The problem at this site is one of mixed chemistry. The target's surface presents several arginines, which carry positive charge and long, flexible side chains, close to acidic residues, small alanines and glycines, and exposed backbone. A binder has to cover the greasy parts, satisfy the polar groups, and place its charges where they meet opposite ones.

The target is methylated-DNA--[protein]-cysteine S-methyltransferase from Pseudomonadota, a DNA repair enzyme that takes the alkyl group from a damaged base onto its own cysteine. The binder is a small helical protein of 75 residues. Structures and outcomes here are all computed, not measured: each change was judged by comparing the interface scores a structure prediction model gave before and after it.

Target sequence: MHSLPDHIRYSLGQCKLGSLLLAGCETGICAILLGDDEQTMMADLQRRFPRATLTQDDAALGADLQALLRYVDQPLGRLQMQQPLNAFGSDFQQQVWGELAKVPAGQTISYTELARRLGKPAAVRAVAGACAANPLAIVVPCHRVLRSDGGISGYRWGVERKQQLIELERQLAG

Starting binder sequence: QSEFEELASQLSADELEKFEKFYEYFAEGSSSEEEIFEFLFSFYIGVNWFGSADAYFSFLATFDDDSDEFEEFFQ

Here is the predicted structure of the unmutated complex.
């Protein structure tokens, strides 16, 4: 459960938000990263999985990558991945990411509300920390979580990308 | 050797001292030995992903409503 994978396949594509890197291992999709250049993003992936061998595999990841790229460019409907998700975090982090994945496009919640939904209303700091540690951009929608006053908080891939995603999802959801 | 000791051995003494602060801030109370391991694992991942405990803390500060309090705590 708390072991990291030794072999990771990856593929990259382009969208409105820049480059998107999709990574998977034997048990499922384990990283979705946003960025501006492949070298920096590959280094980022390697730091997340320090012992893993990284192998490009556009064929194995192609269907899910294309679904992600289309969603980011025009987020319509529900994004559904063909492969299962396995983010390789602590049990608490995985609980937070699982609950966060239920927040639909066009909606936002606070860290306090997310903690409440988890049945752990006193764990707001830990919930915010788990959101910060999210390795699965878009699919685990940490961009949809705001401070209690509605203010934009941090985002691993840049506050500007977080703002763009929220706005685009709200416009298309109605 | 326990999973905790094995994981902790991969962190420097300085990183373990910073883990104690990380745990105090985020756990907010007593936890079982199993829960302490869960926080250590998440800290370990974060230190590796961000390159250092300080870099990880700087990023975590951007998520806290009380960023001044966060930074003061982690000085």
């Amino acid at each position: 459960m708390h072991s990291l994978p030794d072999h990771i396949r990856y593929s990259l594509g382009q969208c409105k938000l820049g480059s998107l890197l999709l990574a998977g291992c034997e048990t499922g999709i384990c990283a979705i990263l946003l960025g501006d250049d492949e070298q920096t993003m590959m280094a980022d992936l390697q730091r997340r999985f320090p012992r893993a061998t990284l192998t490009q595999d556009d064929a194995a990841l192609g269907a899910d990558l294309q679904a992600l790229l289309r969603y980011v460019d025009q987020p319509l409907g529900r994004l559904q991945m063909q492969q299962p998700l396995n983010a390789f975090g602590s049990d608490f982090q995985q609980q937070v990411w699982g609950e966060l994945a239920k927040v639909p496009a066009g909606q936002t919640i606070s860290y306090t509300e997310l903690a409440r939904r988890l049945g752990k209303p006193a764990a707001v700091r830990a919930v915010a920390g788990a959101c910060a540690a999210n390795p699965l951009a878009i699919v685990v929608p940490c961009h949809r979580v705001l401070r209690s006053d509605g203010g934009i908080s941090g985002y691993r891939w840049g506050v500007e990308r977080k703002q763009q995603l929220i706005e685009l999802e709200r416009q298309l959801a109605g | 050797q326990s999973e905790f000791e094995e994981l902790a051995s991969q962190l420097s003494a300085d990183e373990l001292e910073k883990f104690e602060k990380f745990y105090e801030y985020f756990a907010e109370g007593s936890s079982s030995e199993e829960e302490i391991f869960e926080f250590l694992f998440s800290f370990y991942i974060g230190v590796n992903w961000f390159g250092s405990a300080d870099a990880y803390f700087s990023f975590l500060a951007t998520f806290d409503d009380d960023s001044d309090e966060f930074e003061e705590f982690f000085q």

In the starting model, the binder's helix 3 supplies much of the interface, with F37, E38, F41, I45, W49 and F50 all touching the target. Helix 2 brings Y25 and F26 to the target's R125, and helix 4 brings F59, T62 and F63. The starting design is our first incumbent. Each step tests one change on the current incumbent, so pause at each heading and guess before reading on.

## Step 1: D64S

It would seem that D64S leaves predicted affinity for the target higher, so the change is kept and the new design becomes the incumbent. Binder residue D64 sits in the loop after helix 4 and has no steady contact with the target. With serine there, the backbone of S64 hydrogen-bonds to the target's R147. Elsewhere on the binder, E28 gains a hydrogen bond to the backbone of R125, F39 comes to rest against A126, and S42 gains a hydrogen bond to S90. Since the new bond at position 64 comes from the backbone, the serine side chain has no direct contact to explain the gain. Perhaps a smaller, uncharged residue lets the loop settle more easily, but that is only an inference.

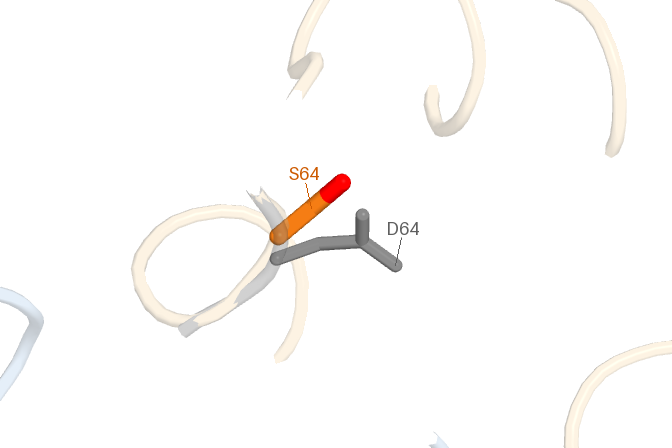
Close-up of D64S, with the old side chain in gray and the new one in orange; no target residue is close enough to be drawn. Each close-up shows one of several predicted models, with close polar atoms joined by dashes; the description keeps to bonds found in a majority of the models.

## Step 2: W49M

The verdict on W49M is greatly reduced predicted binding, and the incumbent stays. W49 lies on helix 3 of the binder. Its side chain hydrogen-bonds to D44 of the target, both to the side chain and to the backbone, while its broad surface covers D44, R47, R48, A133, N134, P135 and R156. Its own backbone also bonds to R47. M49 keeps that backbone bond and still touches R48, A133 and R156, but loses the bonds to D44 and the rest of the coverage. The likely reason is that methionine, though greasy, is smaller than tryptophan and has no N-H group to offer a hydrogen bond. Some polar contacts made by E38, S42 and T62 vanish as well.

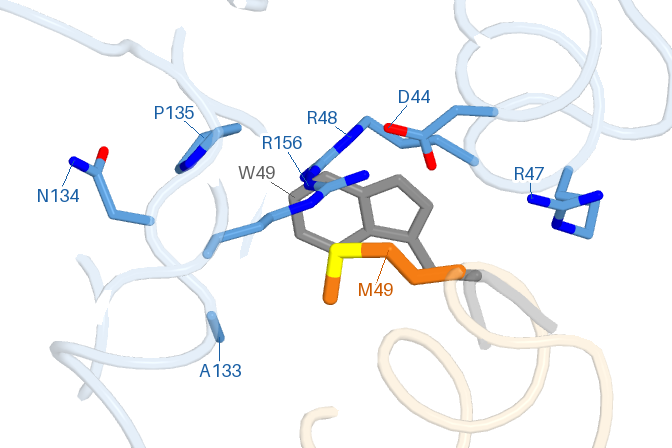
Close-up of W49M, with the target's D44, R47, R48, A133, N134, P135 and R156.

## Step 3: F41Y

What F41Y produces, where the target is concerned, is essentially unaltered binding, as far as the model can predict. The change is not carried forward. F41, also on helix 3, lies against the target's H2, G89 and S90. Y41 keeps all of those contacts, and its side chain adds hydrogen bonds to the backbone of H2 and F88. On paper that looks like a bonus. Against it, E28 loses its bond to the backbone of R125, and W49 loses its contact with A133. One reading is that these gains and losses roughly cancel. The lesson is that a new hydrogen bond in a model does not guarantee a better prediction.

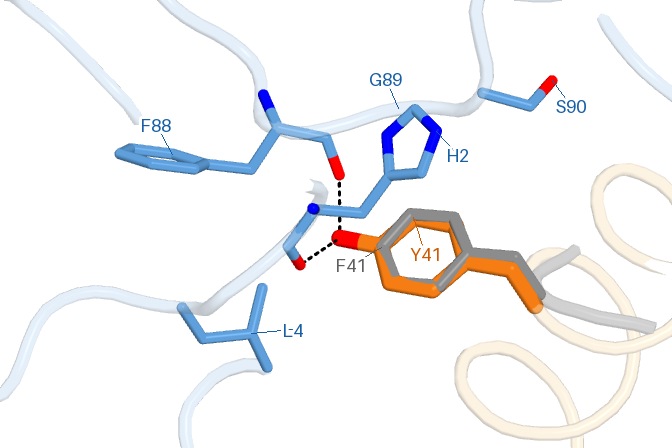
Close-up of F41Y, with the target's H2, L4, F88, G89 and S90.

## Step 4: Y25H

Per the model, Y25H probably impairs recognition of the target, and the incumbent is unchanged. Y25 is on helix 2 of the binder, where its ring rests on the target's R125 and its backbone hydrogen-bonds to the same arginine. H25 still touches R125, but the backbone bond is gone. Further away, F39 loses A126, and S42 loses its bonds to S90 and Q93. Histidine is aromatic too, but its ring is smaller and more polar than tyrosine's, which may make it a poorer partner for the long arginine side chain.

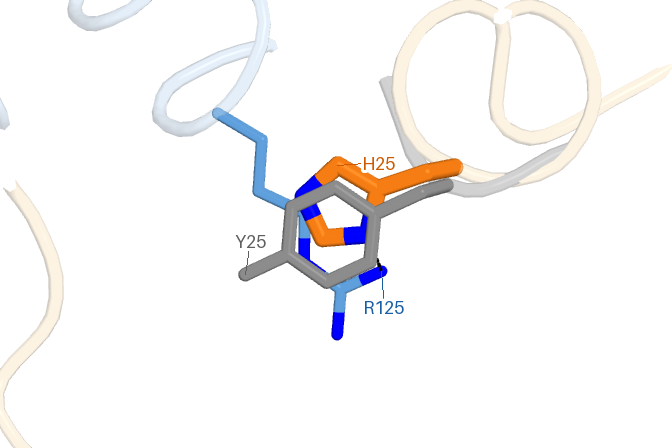
Close-up of Y25H, with the target's R125.

## Step 5: S42A

Given S42A, the model would expect binding that is improved, and this version becomes the incumbent. S42 sits on helix 3, and its side chain hydrogen-bonds to the target's S90 and Q93. A42 can make no such bonds and keeps only light contact with that pair. E28 also loses its bond to the backbone of R125, while E3 gains a contact with M1. The contact list, then, does not explain the gain; if anything, it points the other way. A possible reason is that alanine has no hydroxyl group to strip of water on binding, so the lost bonds may have been worth little overall.

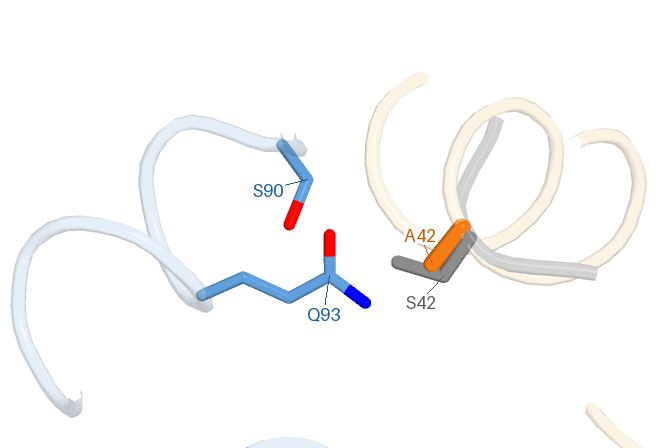
Close-up of S42A, with the target's S90 and Q93.

## Step 6: W49Q

Entry type: variant. Change: W49Q. Verdict: predicted to be strongly destabilizing for binding. The incumbent keeps its tryptophan. This is a second look at position 49, now with a polar side chain. Q49 retains the backbone bond to the target's R47 and some contact with R156, but loses both bonds to D44 and the contacts with R47, R48, A133, N134 and P135. Glutamine can hydrogen-bond in principle, yet it makes no bond to D44 in this model. Nearby, F50 loses R156, while F37 and I45 trade their old partners, H2 and R48, for M1 and L4. Taken with W49M, the result suggests that neither grease alone nor polarity alone replaces the large aromatic side chain.

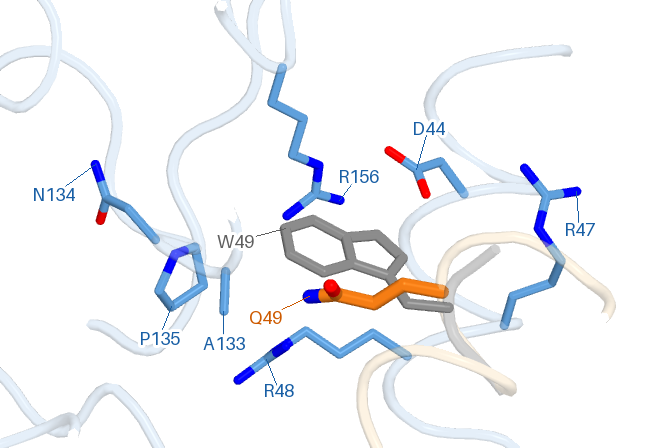
Close-up of W49Q, with the target's D44, R47, R48, A133, N134, P135 and R156.

## Step 7: N48L

It would seem that N48L leaves predicted affinity for the target lower, so N48 remains in the incumbent. N48 is next to W49 on helix 3 and touches the target's P50. L48 touches P50 too, so the direct contact hardly differs. The visible losses are next door, where W49 gives up its hydrogen bond to the backbone of D44 and its contact with R47. I45 gains L4 in exchange. A plausible inference is that the bulkier, branched leucine disturbs its valuable neighbor.

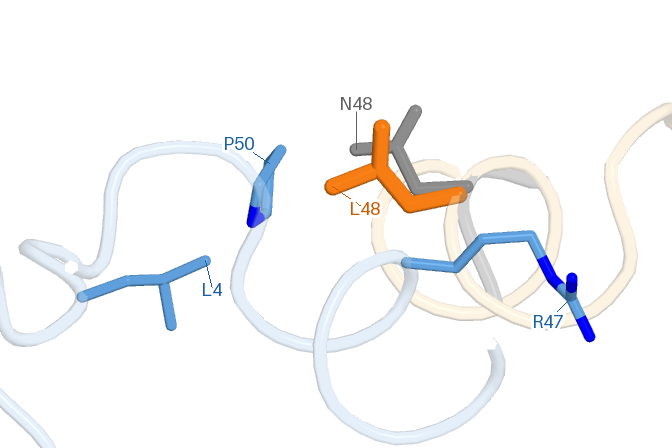
Close-up of N48L, with the target's L4, R47 and P50.

## Step 8: Y25Q

The verdict on Y25Q is greatly reduced predicted binding, and the incumbent stands. In the incumbent, Y25 meets the target's R125 with both its ring and its backbone. For Q25 the model does not settle on a reliable placement, so there are no new contacts to interpret, and any explanation has to be cautious. What is certain is that glutamine has no aromatic ring to lay against the arginine. The drop is larger than with histidine, which keeps a ring.

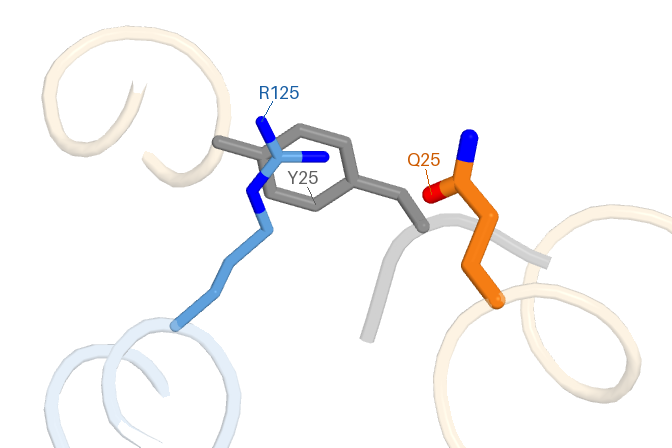
Close-up of Y25Q, with the target's R125.

## Step 9: A42L

What A42L produces, where the target is concerned, is much weaker predicted binding. The change is dropped. A42 makes only light contact with the target's S90 and Q93, which might suggest unused room for a larger side chain. L42 does press against Q93, but E38 loses its hydrogen bond to the backbone of D91 and its contact with that residue. E3 also lets go of M1, which F37 picks up. The probable reason is size: leucine seems to need more space than this position offers.

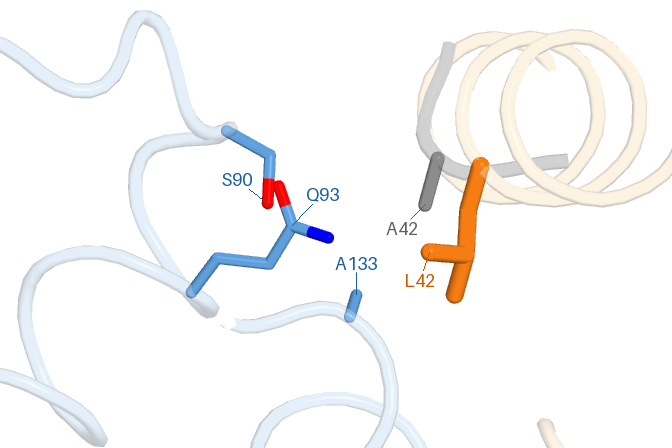
Close-up of A42L, with the target's S90, Q93 and A133.

## Step 10: F41H

Per the model, F41H probably impairs recognition of the target, and F41 stays in the incumbent. Where F41 lies firmly against the target's H2, G89 and S90, H41 has only glancing contact with M1, H2, F88 and S90. E38 loses its bonds to H2 and to the backbone of D91, and E3 loses M1. Compare F41Y, which kept the firm contacts and held its ground. The likely difference is that histidine's ring is smaller and more polar than either phenylalanine's or tyrosine's.

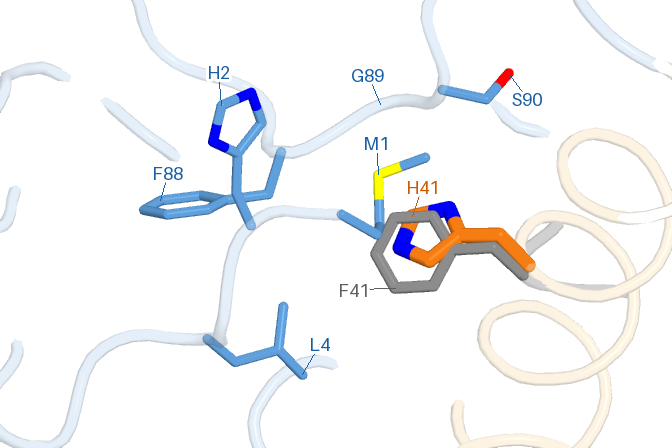
Close-up of F41H, with the target's M1, H2, L4, F88, G89 and S90.

## Step 11: I45E

Given I45E, the model would expect binding that is greatly diminished, so the incumbent keeps I45. This isoleucine, on helix 3, rests against the target's R48. E45 forms a salt bridge with that arginine, and E28 and E38 gain hydrogen bonds to the backbone of R125 and F92. Even so, F37 loses its contact with H2, E38 loses its bond to H2, and E3 loses M1. Opposite charges do attract, but glutamate must also give up water to bind. The inference is that this cost, together with the lost greasy contact, outweighs the salt bridge.

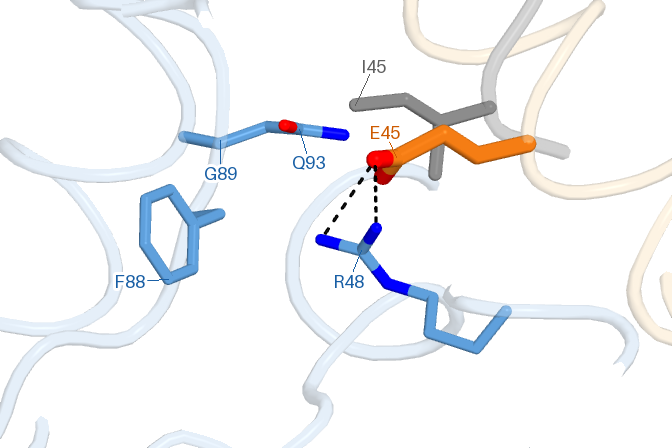
Close-up of I45E, with the target's R48, F88, G89 and Q93.

## Step 12: Y25E

Entry type: variant. Change: Y25E. Verdict: predicted to be strongly destabilizing for binding. The incumbent holds. Glutamate is opposite in charge to the target's R125, yet E25 makes no steady contact with it or with any other target residue. The whole binder shifts in its modelled position. E28 loses R125, E38 loses S90 and F39 loses A126, while N48, F63 and F70 find new contacts. Because the pose moves, the loss cannot be pinned on one interaction. Still, H, Q and E all do worse than tyrosine here, which suggests that its large aromatic ring matters more than matching charge.

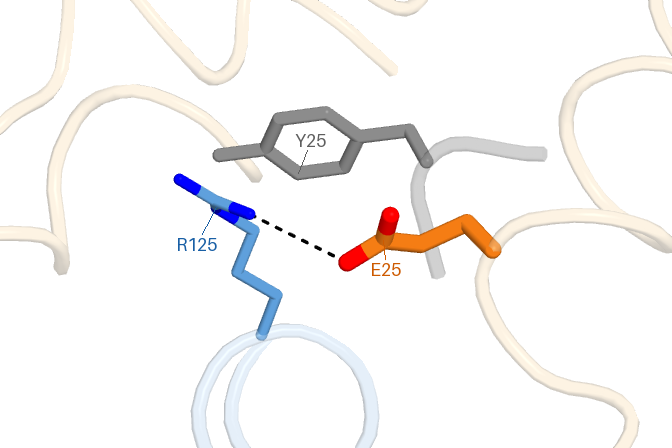
Close-up of Y25E, with the target's R125.

## Step 13: Y44I

It would seem that Y44I leaves predicted affinity for the target about where it was, and the incumbent is not replaced. Y44 is on helix 3 but only grazes the target's R51, and I44 has no steady contact at all. The one other loss is E3's contact with M1. A side chain that does so little at the interface can probably be exchanged at little cost, even when the swap removes an aromatic ring.

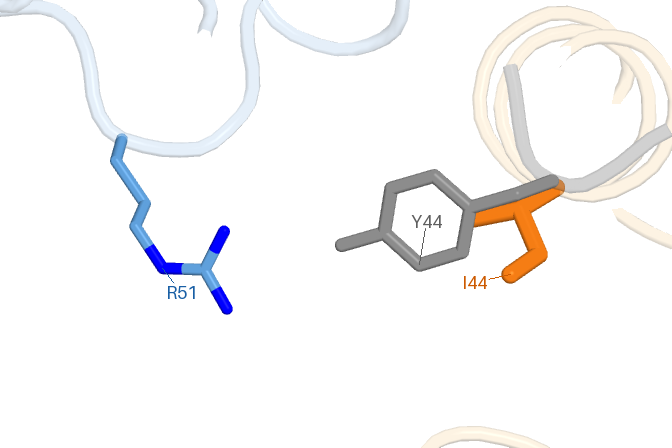
Close-up of Y44I, with the target's R51.

## Step 14: E38D

The verdict on E38D is improved predicted binding, and D38 enters the incumbent. E38, on helix 3, hydrogen-bonds to the target's H2 and to the backbone of D91, and touches S90 and D91. It also places a negative charge near that of D91, which should be unfavorable. D38 keeps all of this, the awkward charge included, and adds a hydrogen bond to the backbone of F92. F41 gains S3, while E3 loses M1. Aspartate carries the same charge on a shorter side chain, so the better fit is probably a matter of length.

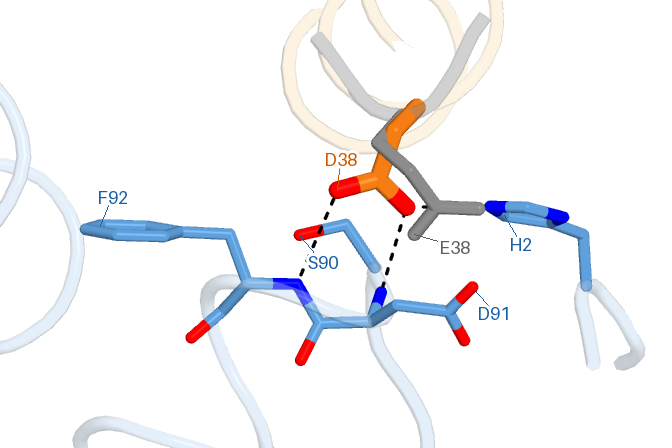
Close-up of E38D, with the target's H2, S90, D91 and F92.

## Step 15: A42R

What A42R produces, where the target is concerned, is much weaker predicted binding, and A42 is retained. R42 reaches the target's F92 and Q93, so it makes more contact than alanine does. The surroundings pay for it: D38 loses its bond to H2, E28 loses R125, and F39 loses A126, though F26 picks up A126. As with A42L, bulk is the likely culprit, since a greasy and a charged side chain both fail here.

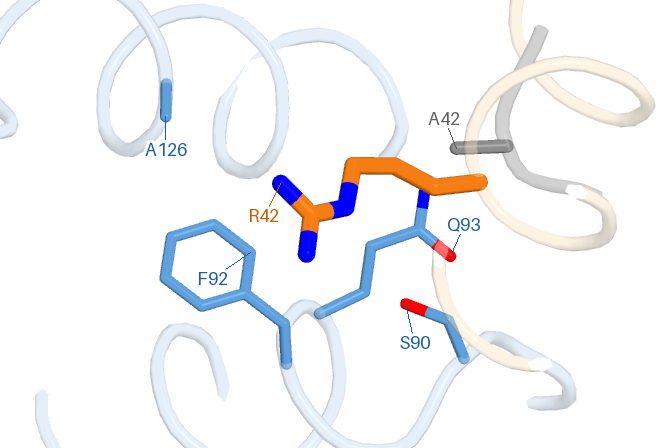
Close-up of A42R, with the target's S90, F92, Q93 and A126.

## Step 16: D38Q

Per the model, D38Q probably impairs recognition of the target, so D38 stays. Glutamine removes the negative charge near the target's D91, which might be expected to help. Q38 keeps its bonds to H2 and to the backbone of D91, but loses the one to the backbone of F92. F41 also loses S3 and S90, and F39 loses A126. Glutamine is both longer and neutral, so this change cannot say whether length or charge matters more.

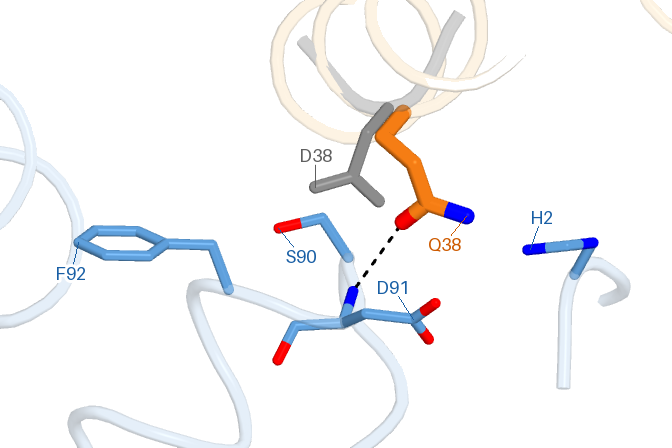
Close-up of D38Q, with the target's H2, S90, D91 and F92.

## Step 17: Q10E

Given Q10E, the model would expect binding that is essentially unaltered, and the incumbent keeps Q10. This residue is on helix 1 and only brushes the target's R51. E10 forms a salt bridge with that arginine, and no other contact changes. A likely inference is that a salt bridge between flexible side chains gains little once the cost of shedding water is paid.

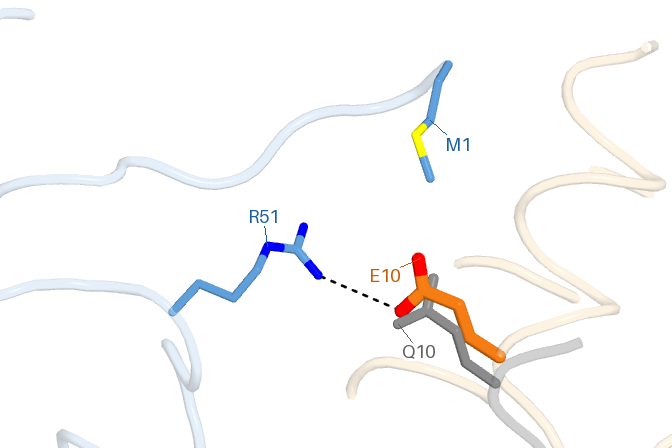
Close-up of Q10E, with the target's M1 and R51.

## The final design

The best design overall is the incumbent after the last step. It carries D64S, S42A and E38D, and its predicted binding is far better than that of the starting design.

Final binder sequence: QSEFEELASQLSADELEKFEKFYEYFAEGSSSEEEIFDFLFAFYIGVNWFGSADAYFSFLATFSDDSDEFEEFFQ

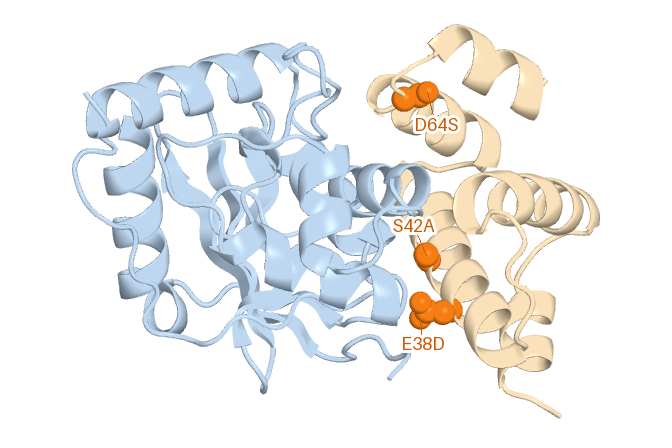
The whole final complex, with the target in pale blue, the binder in pale orange, and the side chains that differ from the start as orange spheres.

## What this target wants from a binder

The predictions favor a binder whose helix 3 carries the center of the interface. Position 49 wants tryptophan, which joins broad contact across R48, A133, P135 and R156 to hydrogen bonds with D44; methionine and glutamine both fall far short. Beside it, position 48 is better as asparagine than as leucine. Position 45 favors greasy isoleucine against R48, and a glutamate there is costly despite its salt bridge.

Position 41 wants a full-sized aromatic ring against H2, G89 and S90. Phenylalanine and tyrosine serve about equally, and histidine does worse. Position 42 should be small: alanine beats serine, while leucine and arginine are both far worse. Position 38 favors a short acidic side chain that can bond to H2 and to the backbone of D91 and F92, with aspartate ahead of both glutamate and glutamine. On helix 2, position 25 wants tyrosine against R125, since histidine, glutamine and glutamate all lose ground.

At the edges, the predictions are more tolerant. Positions 10 and 44 accept the changes tried without clear gain or loss, and serine is preferred to aspartate at position 64, for reasons the contacts leave open.

What to avoid follows from this: bulk at position 42, loss of the large aromatics at 25 and 49, and the assumption that an acidic residue facing an arginine must help. Here such pairings range from neutral to very harmful. Nor is a longer list of contacts a safe guide, because S42A gives up hydrogen bonds and is still predicted to bind better. All of this remains a set of predictions, and only an experiment can show whether any of these designs binds.